The target is the GUN4-like domain-containing protein from Cylindrospermopsis raciborskii.

Target sequence: MKLVESNLFSKLENLLRSQNFREADTETLMVVLKVANREKEGRLTLEDAKTFPYENLLIIDNLWCRWSNGKFGISVQQKIWCECGGARKYDADMVLNTSISFGDRVGWRCKGKWLPYDQLNFSLNAPVGHLPCGGSPHNFLLTAHTRVV

Starting minibinder sequence: MSPPAADALYFALIFYLPDRDDEEELEAAIEDLVERFAANPDVGVPRDELRRFALGVLEDYIEFVRRRRRRR

The predicted pose of the binder on its target:
Amino acid sequence: MKLVESNLFSKLENLLRSQNFREADTETLMVVLKVANREKEGRLTLEDAKTFPYENLLIIDNLWCRWSNGKFGISVQQKIWCECGGARKYDADMVLNTSISFGDRVGWRCKGKWLPYDQLNFSLNAPVGHLPCGGSPHNFLLTAHTRVV
Amino acid sequence: MSPPAADALYFALIFYLPDRDDEEELEAAIEDLVERFAANPDVGVPRDELRRFALGVLEDYIEFVRRRRRRR
Repeated sequence: MKLVESNLFSKLENLLRSQNFREADTETLMVVLKVANREKEGRLTLEDAKTFPYENLLIIDNLWCRWSNGKFGISVQQKIWCECGGARKYDADMVLNTSISFGDRVGWRCKGKWLPYDQLNFSLNAPVGHLPCGGSPHNFLLTAHTRVV
Repeated sequence: MSPPAADALYFALIFYLPDRDDEEELEAAIEDLVERFAANPDVGVPRDELRRFALGVLEDYIEFVRRRRRRR
């Protein structure tokens, strides 16, 4: 494990090691906001997402992958996004349909409806790619970096 | 709106917006998108909620375009 800024990621790793996935998802958002200097705002701007440091994104992803036996993580979600058509030519109708298909595939939707956060499955019984999902910043990172990771 | 739905819709909305610093044109585009998305039953978000969300997306987009202009 890389220890650069180990205090920043240590709580996230401890939560993941103990399979506290709900708390790990919340901590992932807090880490993302700290890295981007957006704790006060509580969300990333579009510019923040497009310029988010790649090294920190990889650390977050590696932690989720490692402690979920490869089931969760940003890279897992990026693969599923591409499988849902997200790597092809972009137009708005295709992106909307890809987003809906992605939500169905990773279990963010059930029976045609988006699940409330409290109804997500914070266990290893969840679909592949189910976590992290703690708000807009995670999909911004997924979307902004799909071509790089 | 749930966090997963917000992320999905944010990304979809951004792809439709023209790459211009014309606030009136962008406002018209976002209004059209709100109507189009609200008419799609698979979106699964009430119109008022979608509209409020889309206006926030528009604010982010205008700031993003203006920052790129200032850096020229």

All structures and binding effects here are computed rather than measured, so they may be mistaken.

## Step 1: Position 15

Problem: F15, in the binder's first helix, rests against the target's V95. I'm tempted to drop F15L from the panel. Would that mean missing a better binder?

Solution: Yes, keep it: predicted binding improves. L15 packs against the target's W81 and Y90 instead, and the binder's F11 picks up the target's H145. A smaller, more flexible side chain probably fits beside these aromatics better than a rigid ring. F15L becomes the template, the best design so far, on which further mutations are made.

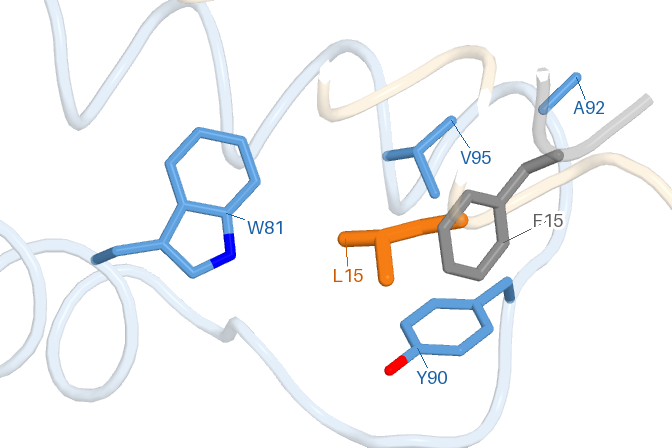
F15L beside the target's W81, Y90, A92 and V95, with the old side chain gray, the new one orange and target residues blue. Each close-up shows one of several predicted models, with close polar atoms joined by dashes; only those that persist from model to model count as bonds in the text.

## Step 2: Positions 6 and 60

Problem: The binder's A6, in helix 1, has no steady target contact, while D60, in helix 3, forms a salt bridge with the target's R43. What is the expected outcome of A6P+D60S relative to the template?

Solution: Binding is likely to be severely impaired, and no reliable bound arrangement emerges. Proline can disrupt a helix, and serine cannot supply the bridge's negative charge. Either could be responsible, and both are discarded.

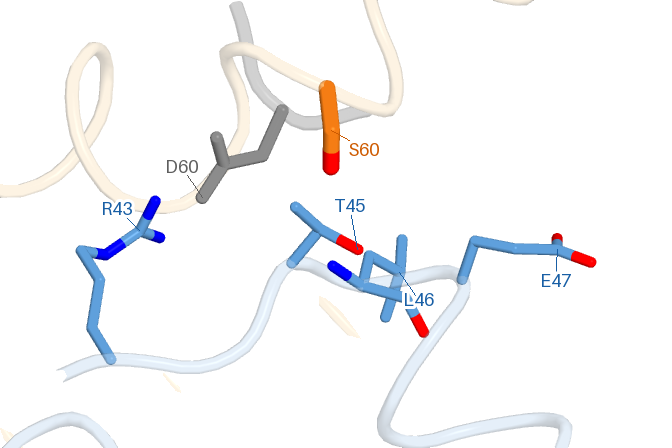
D60S laid onto the template's pose, near the target's R43, T45, L46 and E47.

## Step 3: Position 60

Problem: D60N changes only the binder aspartate that pairs with the target's R43. Is this variant predicted to be the better binder?

Solution: No, it is predicted to be far worse, with no dependable placement on the target. Asparagine has nearly the shape of aspartate but is neutral, which suggests that the charge matters. That would also fit the result with serine. D60 stays.

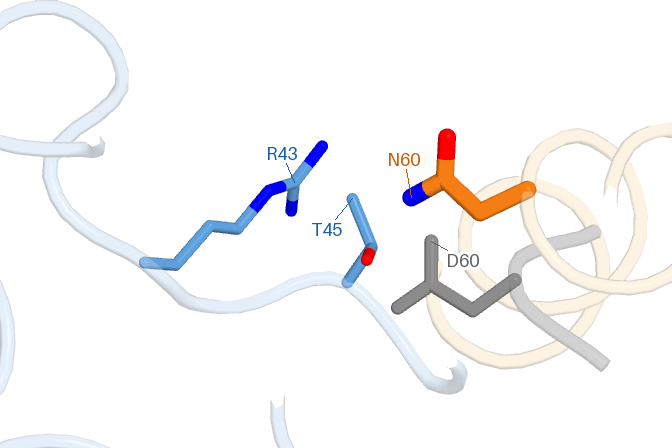
D60N beside the target's R43 and T45.

## Step 4: Positions 11 and 36

Problem: The binder's F11 packs against the target's W81, L142 and H145. Its R36, in helix 2, touches the target's A92 and forms a salt bridge with D93. What is the net effect of F11Y+R36W?

Solution: A large predicted loss in binding, and the complex becomes uncertain. Tyrosine brings a hydroxyl into a mostly nonpolar contact, while tryptophan gives up a charge pair. The blame cannot be divided here, and neither mutation is kept.

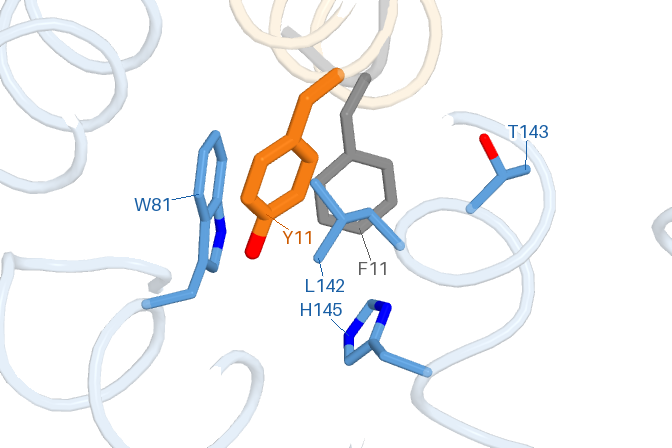
F11Y laid onto the template's pose, among the target's W81, L142, T143 and H145.

## Step 5: Positions 9 and 42

Problem: The binder's L9, in helix 1, only grazes the target's L96 and S99. Its loop residue D42 makes a backbone hydrogen bond to the target's R109. How should L9H+D42E affect complex formation?

Solution: It is predicted to be strongly disfavored, with no convincing docked structure. Histidine might disturb hydrophobic packing, or the longer glutamate might unsettle the loop, but neither is tested alone. The template stands.

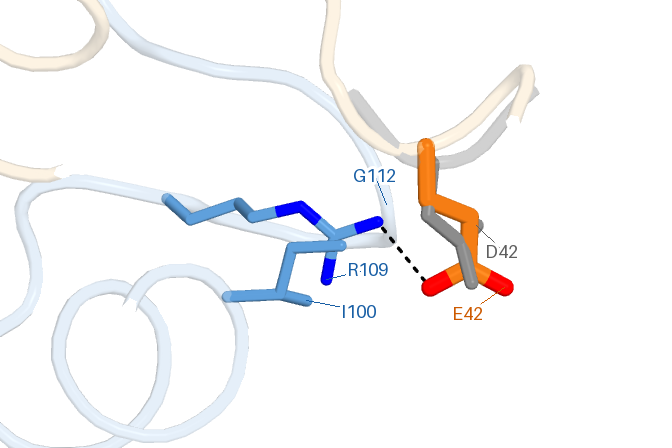
D42E near the target's I100, R109 and G112.

## Step 6: Position 12

Problem: A12, in the binder's first helix, sits against the target's V95. Does A12F leave binding unchanged?

Solution: No, predicted binding falls sharply, and the binder cannot be placed with confidence. If a methyl group already reaches the target's helix, there is probably no room for a phenyl ring. A12 stays.

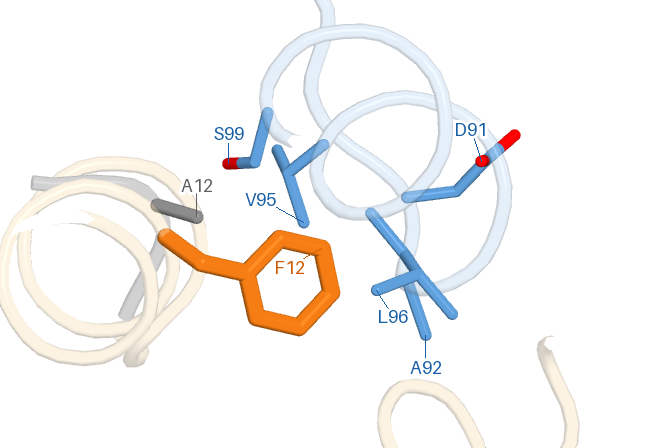
A12F laid onto the template's pose, facing the target's D91, A92, V95, L96 and S99.

## Step 7: Position 36

Problem: R36Q replaces the binder arginine that lies against the target's A92 and pairs with D93. Would skipping it mean overlooking a better binder?

Solution: No, drop it: expected binding declines steeply, and no trustworthy complex appears. Glutamine can form hydrogen bonds but is shorter and uncharged. Both replacements tried here remove the positive charge, so the bridge to the target's D93 looks important.

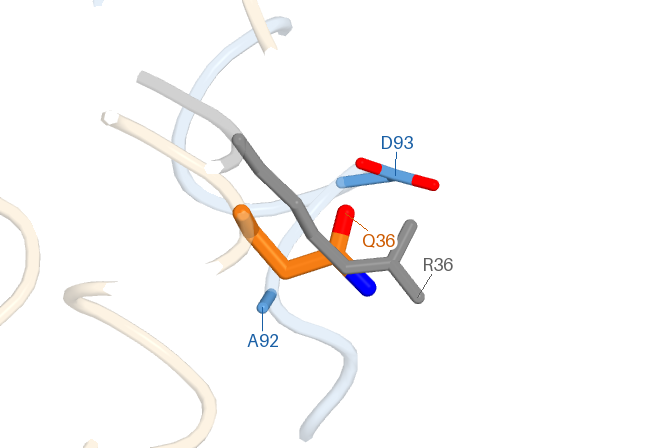
R36Q beside the target's A92 and D93.

## Step 8: Position 3

Problem: P3, at the start of the binder's first helix, packs against the target's Y117 and G135. How is P3N expected to compare with the template?

Solution: It is likely to bind far less well, and its position on the target is unresolved. Proline offers a nonpolar ring to the target's tyrosine and restrains the start of the helix. Asparagine probably does neither job as well, so P3 remains.

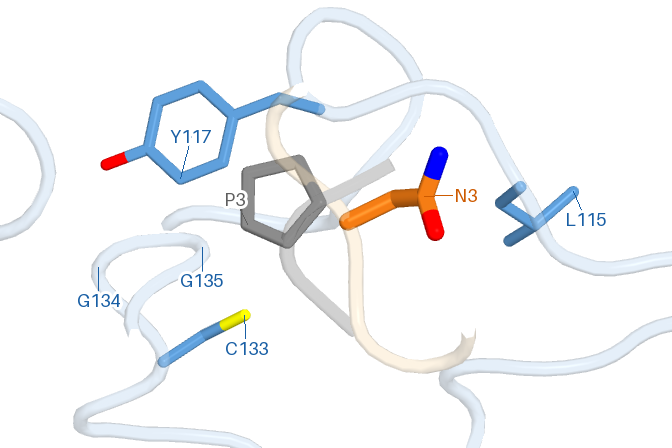
P3N near the target's L115, Y117, C133, G134 and G135.

## Step 9: Position 2

Problem: The binder's S2, just before helix 1, hydrogen bonds to the backbone of the target's L115. Does S2R come out as the better binder?

Solution: No, it is predicted to be much worse and has no well-defined binding mode. A short hydroxyl side chain suits a close approach to a backbone, a geometry that the long arginine probably cannot reproduce. S2 is retained.

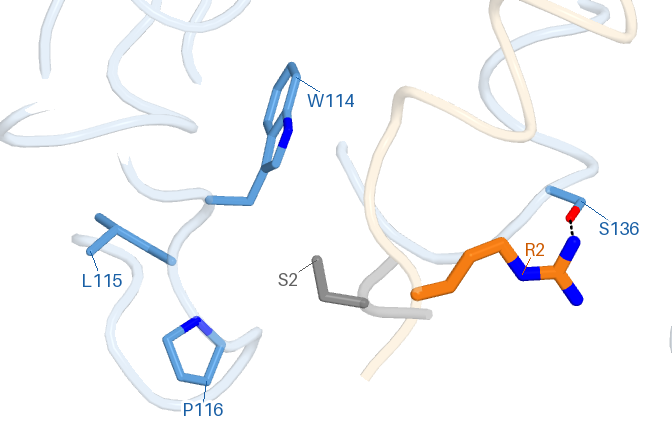
S2R beside the target's W114, L115, P116 and S136.

## Step 10: Position 6

Problem: The binder's A6 makes no consistent contact with the target. What is the net effect of introducing A6M into the template?

Solution: A large net loss in predicted binding. M6 finds no steady partner either, and the binder shifts. Its S2 loses the bond to the target's L115, and P3 leaves the target's Y117 and G135. The binder's M1 now touches the target's Y117 and G134, and its I14 meets the target's L46, apparently without compensating. Added bulk may displace the helix tip, so A6 stays.

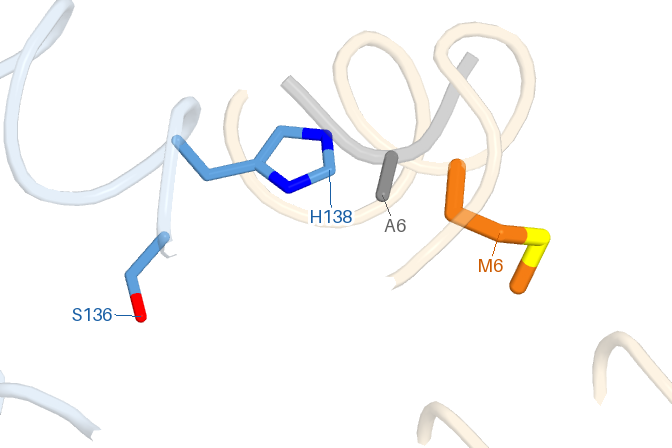
A6M near the target's S136 and H138.

## Step 11: Position 32

Problem: D32, in the binder's second helix, has no regular partner on the target. What does D32F do to complex formation?

Solution: The prediction strongly disfavors it, giving no credible bound structure. The contacts do not explain this. Exchanging a charge for a large hydrophobic ring could affect the binder itself, but that is a guess. D32 stays.

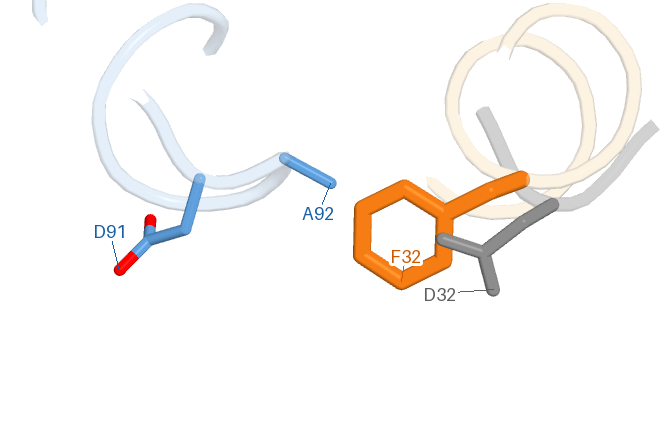
D32F laid onto the template's pose, near the target's D91 and A92.

## Step 12: Position 10

Problem: Y10, in the binder's first helix, just brushes the target's L46. Is binding the same after Y10F?

Solution: No, it is predicted to drop a long way, and the docking becomes unreliable. Only a hydroxyl is removed, and the faint contact does not account for so large an effect. The template keeps Y10.

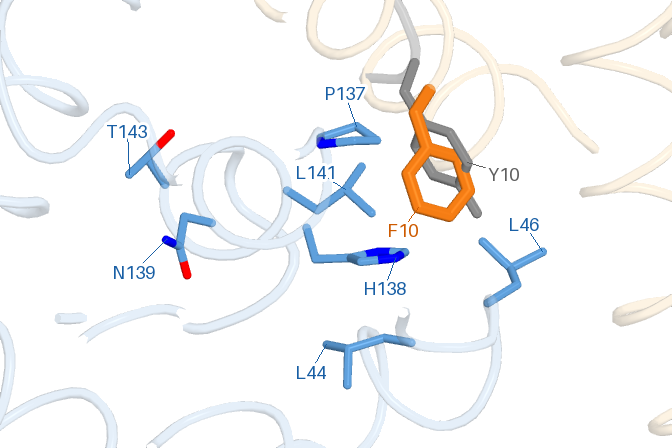
Y10F with the target's L44, L46, P137, H138, N139, L141 and T143.

## Step 13: Positions 15 and 61

Problem: The binder's L15 packs against the target's W81 and Y90, and Y61, in helix 3, lightly touches the target's L46. If I cut L15F+Y61F from the panel, do I miss a better binder?

Solution: No, let it go: predicted binding declines. F15 returns to the target's V95, while F61 still only skims L46. The binder's D7 and N40 lose contact with the target's W108 and L96, respectively. Its D42 gains the target's I100, but R67 comes near the target's like-charged R38. Step 1 points to the reversion at 15 as a likely cause, though Y61F may contribute.

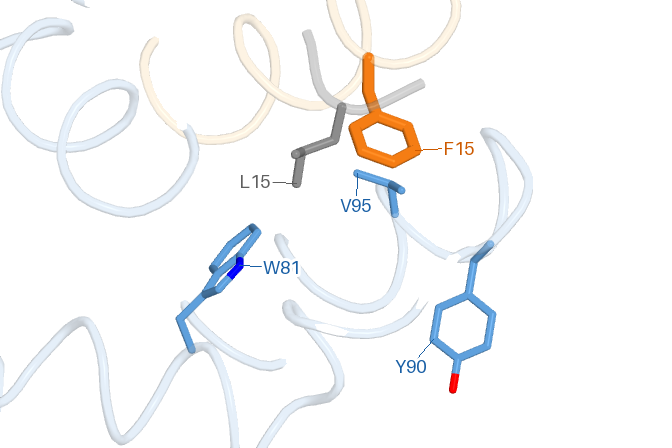
L15F beside the target's W81, Y90 and V95.

## Step 14: Position 12 again

Problem: A12G removes the binder methyl group that rests on the target's V95. What outcome is expected relative to the template?

Solution: Binding is likely to be comparable. G12 makes only glancing contact with the target's W81, V95 and S99. Together with A12F, this suggests that being small matters more here than the methyl contact does. With no clear gain, A12 stays.

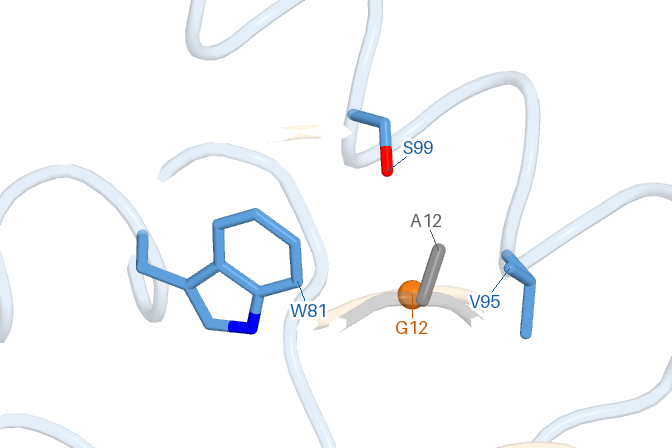
A12G facing the target's W81, V95 and S99.

## Step 15: Positions 8 and 15

Problem: The binder's A8, in helix 1, touches the target's W114 and makes a backbone hydrogen bond to S99. The binder's L15 lies against the target's W81 and Y90. Is A8V+L15Q predicted to be the better binder?

Solution: Yes, it is predicted to be better. V8 no longer shows that hydrogen bond but packs against the target's S99, F102, W108, W114 and L142, apparently filling a largely aromatic pocket. Q15, flexible like leucine, hydrogen bonds to the target's K89.

Elsewhere, the binder's Y16 bonds to the target's D91 backbone, F37 meets the target's A92, and N40 bonds to the target's N97. The binder's D7 and A12 lose their packing against the target's W108 and V95, respectively. Neither mutation can take sole credit, and both enter the template.

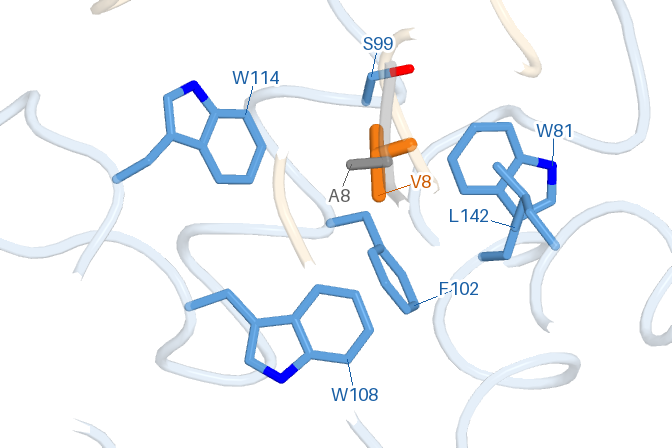
A8V among the target's W81, S99, F102, W108, W114 and L142.

## Step 16: Position 7

Problem: In the new template, the binder's D7, in helix 1, packs against the target's H138 and L141 and hydrogen bonds to the backbone of F140 and L141. What is the net effect of D7N?

Solution: A predicted net gain. N7 changes partners, packing against the target's W108 and bonding to the backbone of C133. A neutral amide is probably easier to bury beside tryptophan, and it can donate a hydrogen bond as well as accept one. D7N joins the template.

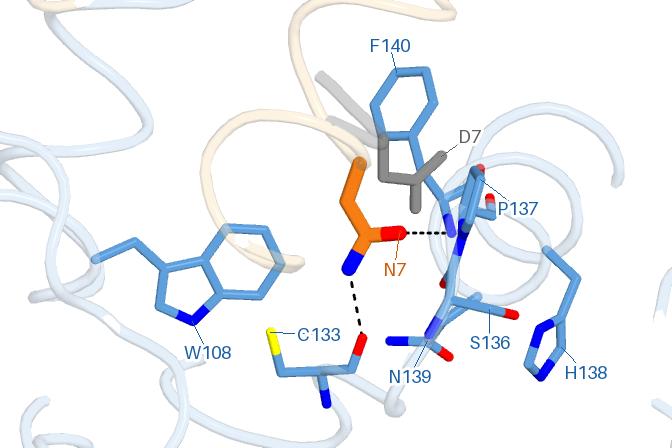
D7N near the target's W108, C133, S136, P137, H138, N139 and F140.

## Step 17: Position 64

Problem: F64, in the binder's third helix, lies across the target's L46, E47 and K50. How is F64Y predicted to affect complex formation?

Solution: It should be essentially unaffected. Y64 keeps the same partners, and the charged surroundings probably tolerate a hydroxyl. The binder's V8 and Y16 lose packing against the target's W81 and Y90, respectively, and R68 loses its salt bridge to the target's E47, with no clear overall cost. F64 stays.

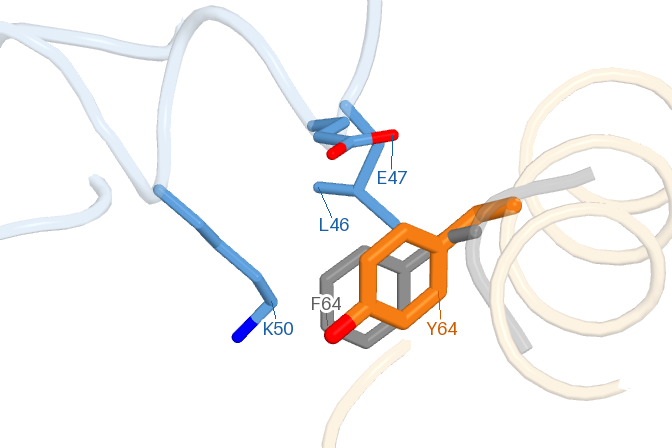
F64Y against the target's L46, E47 and K50.

## What the target wants

The best design comes from step 16 and carries D7N+A8V+F15Q relative to the start. It is predicted to bind far better than the starting design, with a confidently modelled interface.

Final sequence: MSPPAANVLYFALIQYLPDRDDEEELEAAIEDLVERFAANPDVGVPRDELRRFALGVLEDYIEFVRRRRRRR

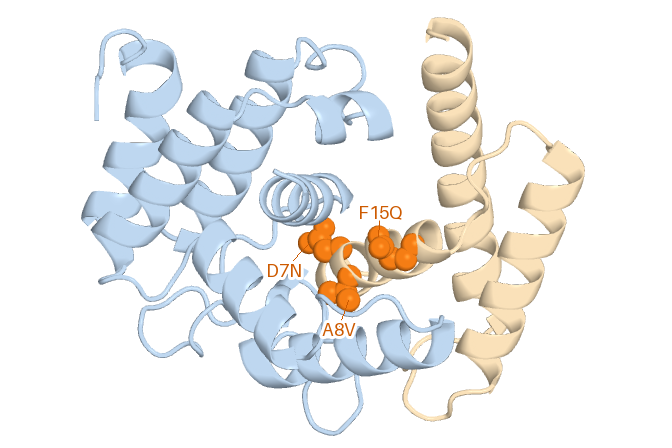
The final complex, with the target pale blue, the binder pale orange and side chains that differ from the start as orange spheres.

The predictions favor a closely fitted first helix. At its tip, the binder's S2 bonds to the target's L115 backbone and P3 rests on the target's Y117. Position 7 prefers a neutral amide beside the target's W108, and F11 packs against the target's W81. Valine at 8, in the target's aromatic pocket, is favored together with glutamine at 15, although Q15's bond to the target's K89 does not persist in the final model. Leucine at 15 also outperforms phenylalanine.

Beyond that helix, the predictions favor a positive charge at binder position 36 for the target's D93 and a negative one at 60 for the target's R43. The binder's F37 and V43 cover the target's L96, and position 64 accepts either phenylalanine or tyrosine.

The changes to avoid, on these predictions, are neutralizing either of those salt bridges, adding bulk at binder positions 2, 6 or 12, and swapping P3 for a polar residue. Y10 and D32 are also best left alone, since a residue with little target contact is not necessarily free to change.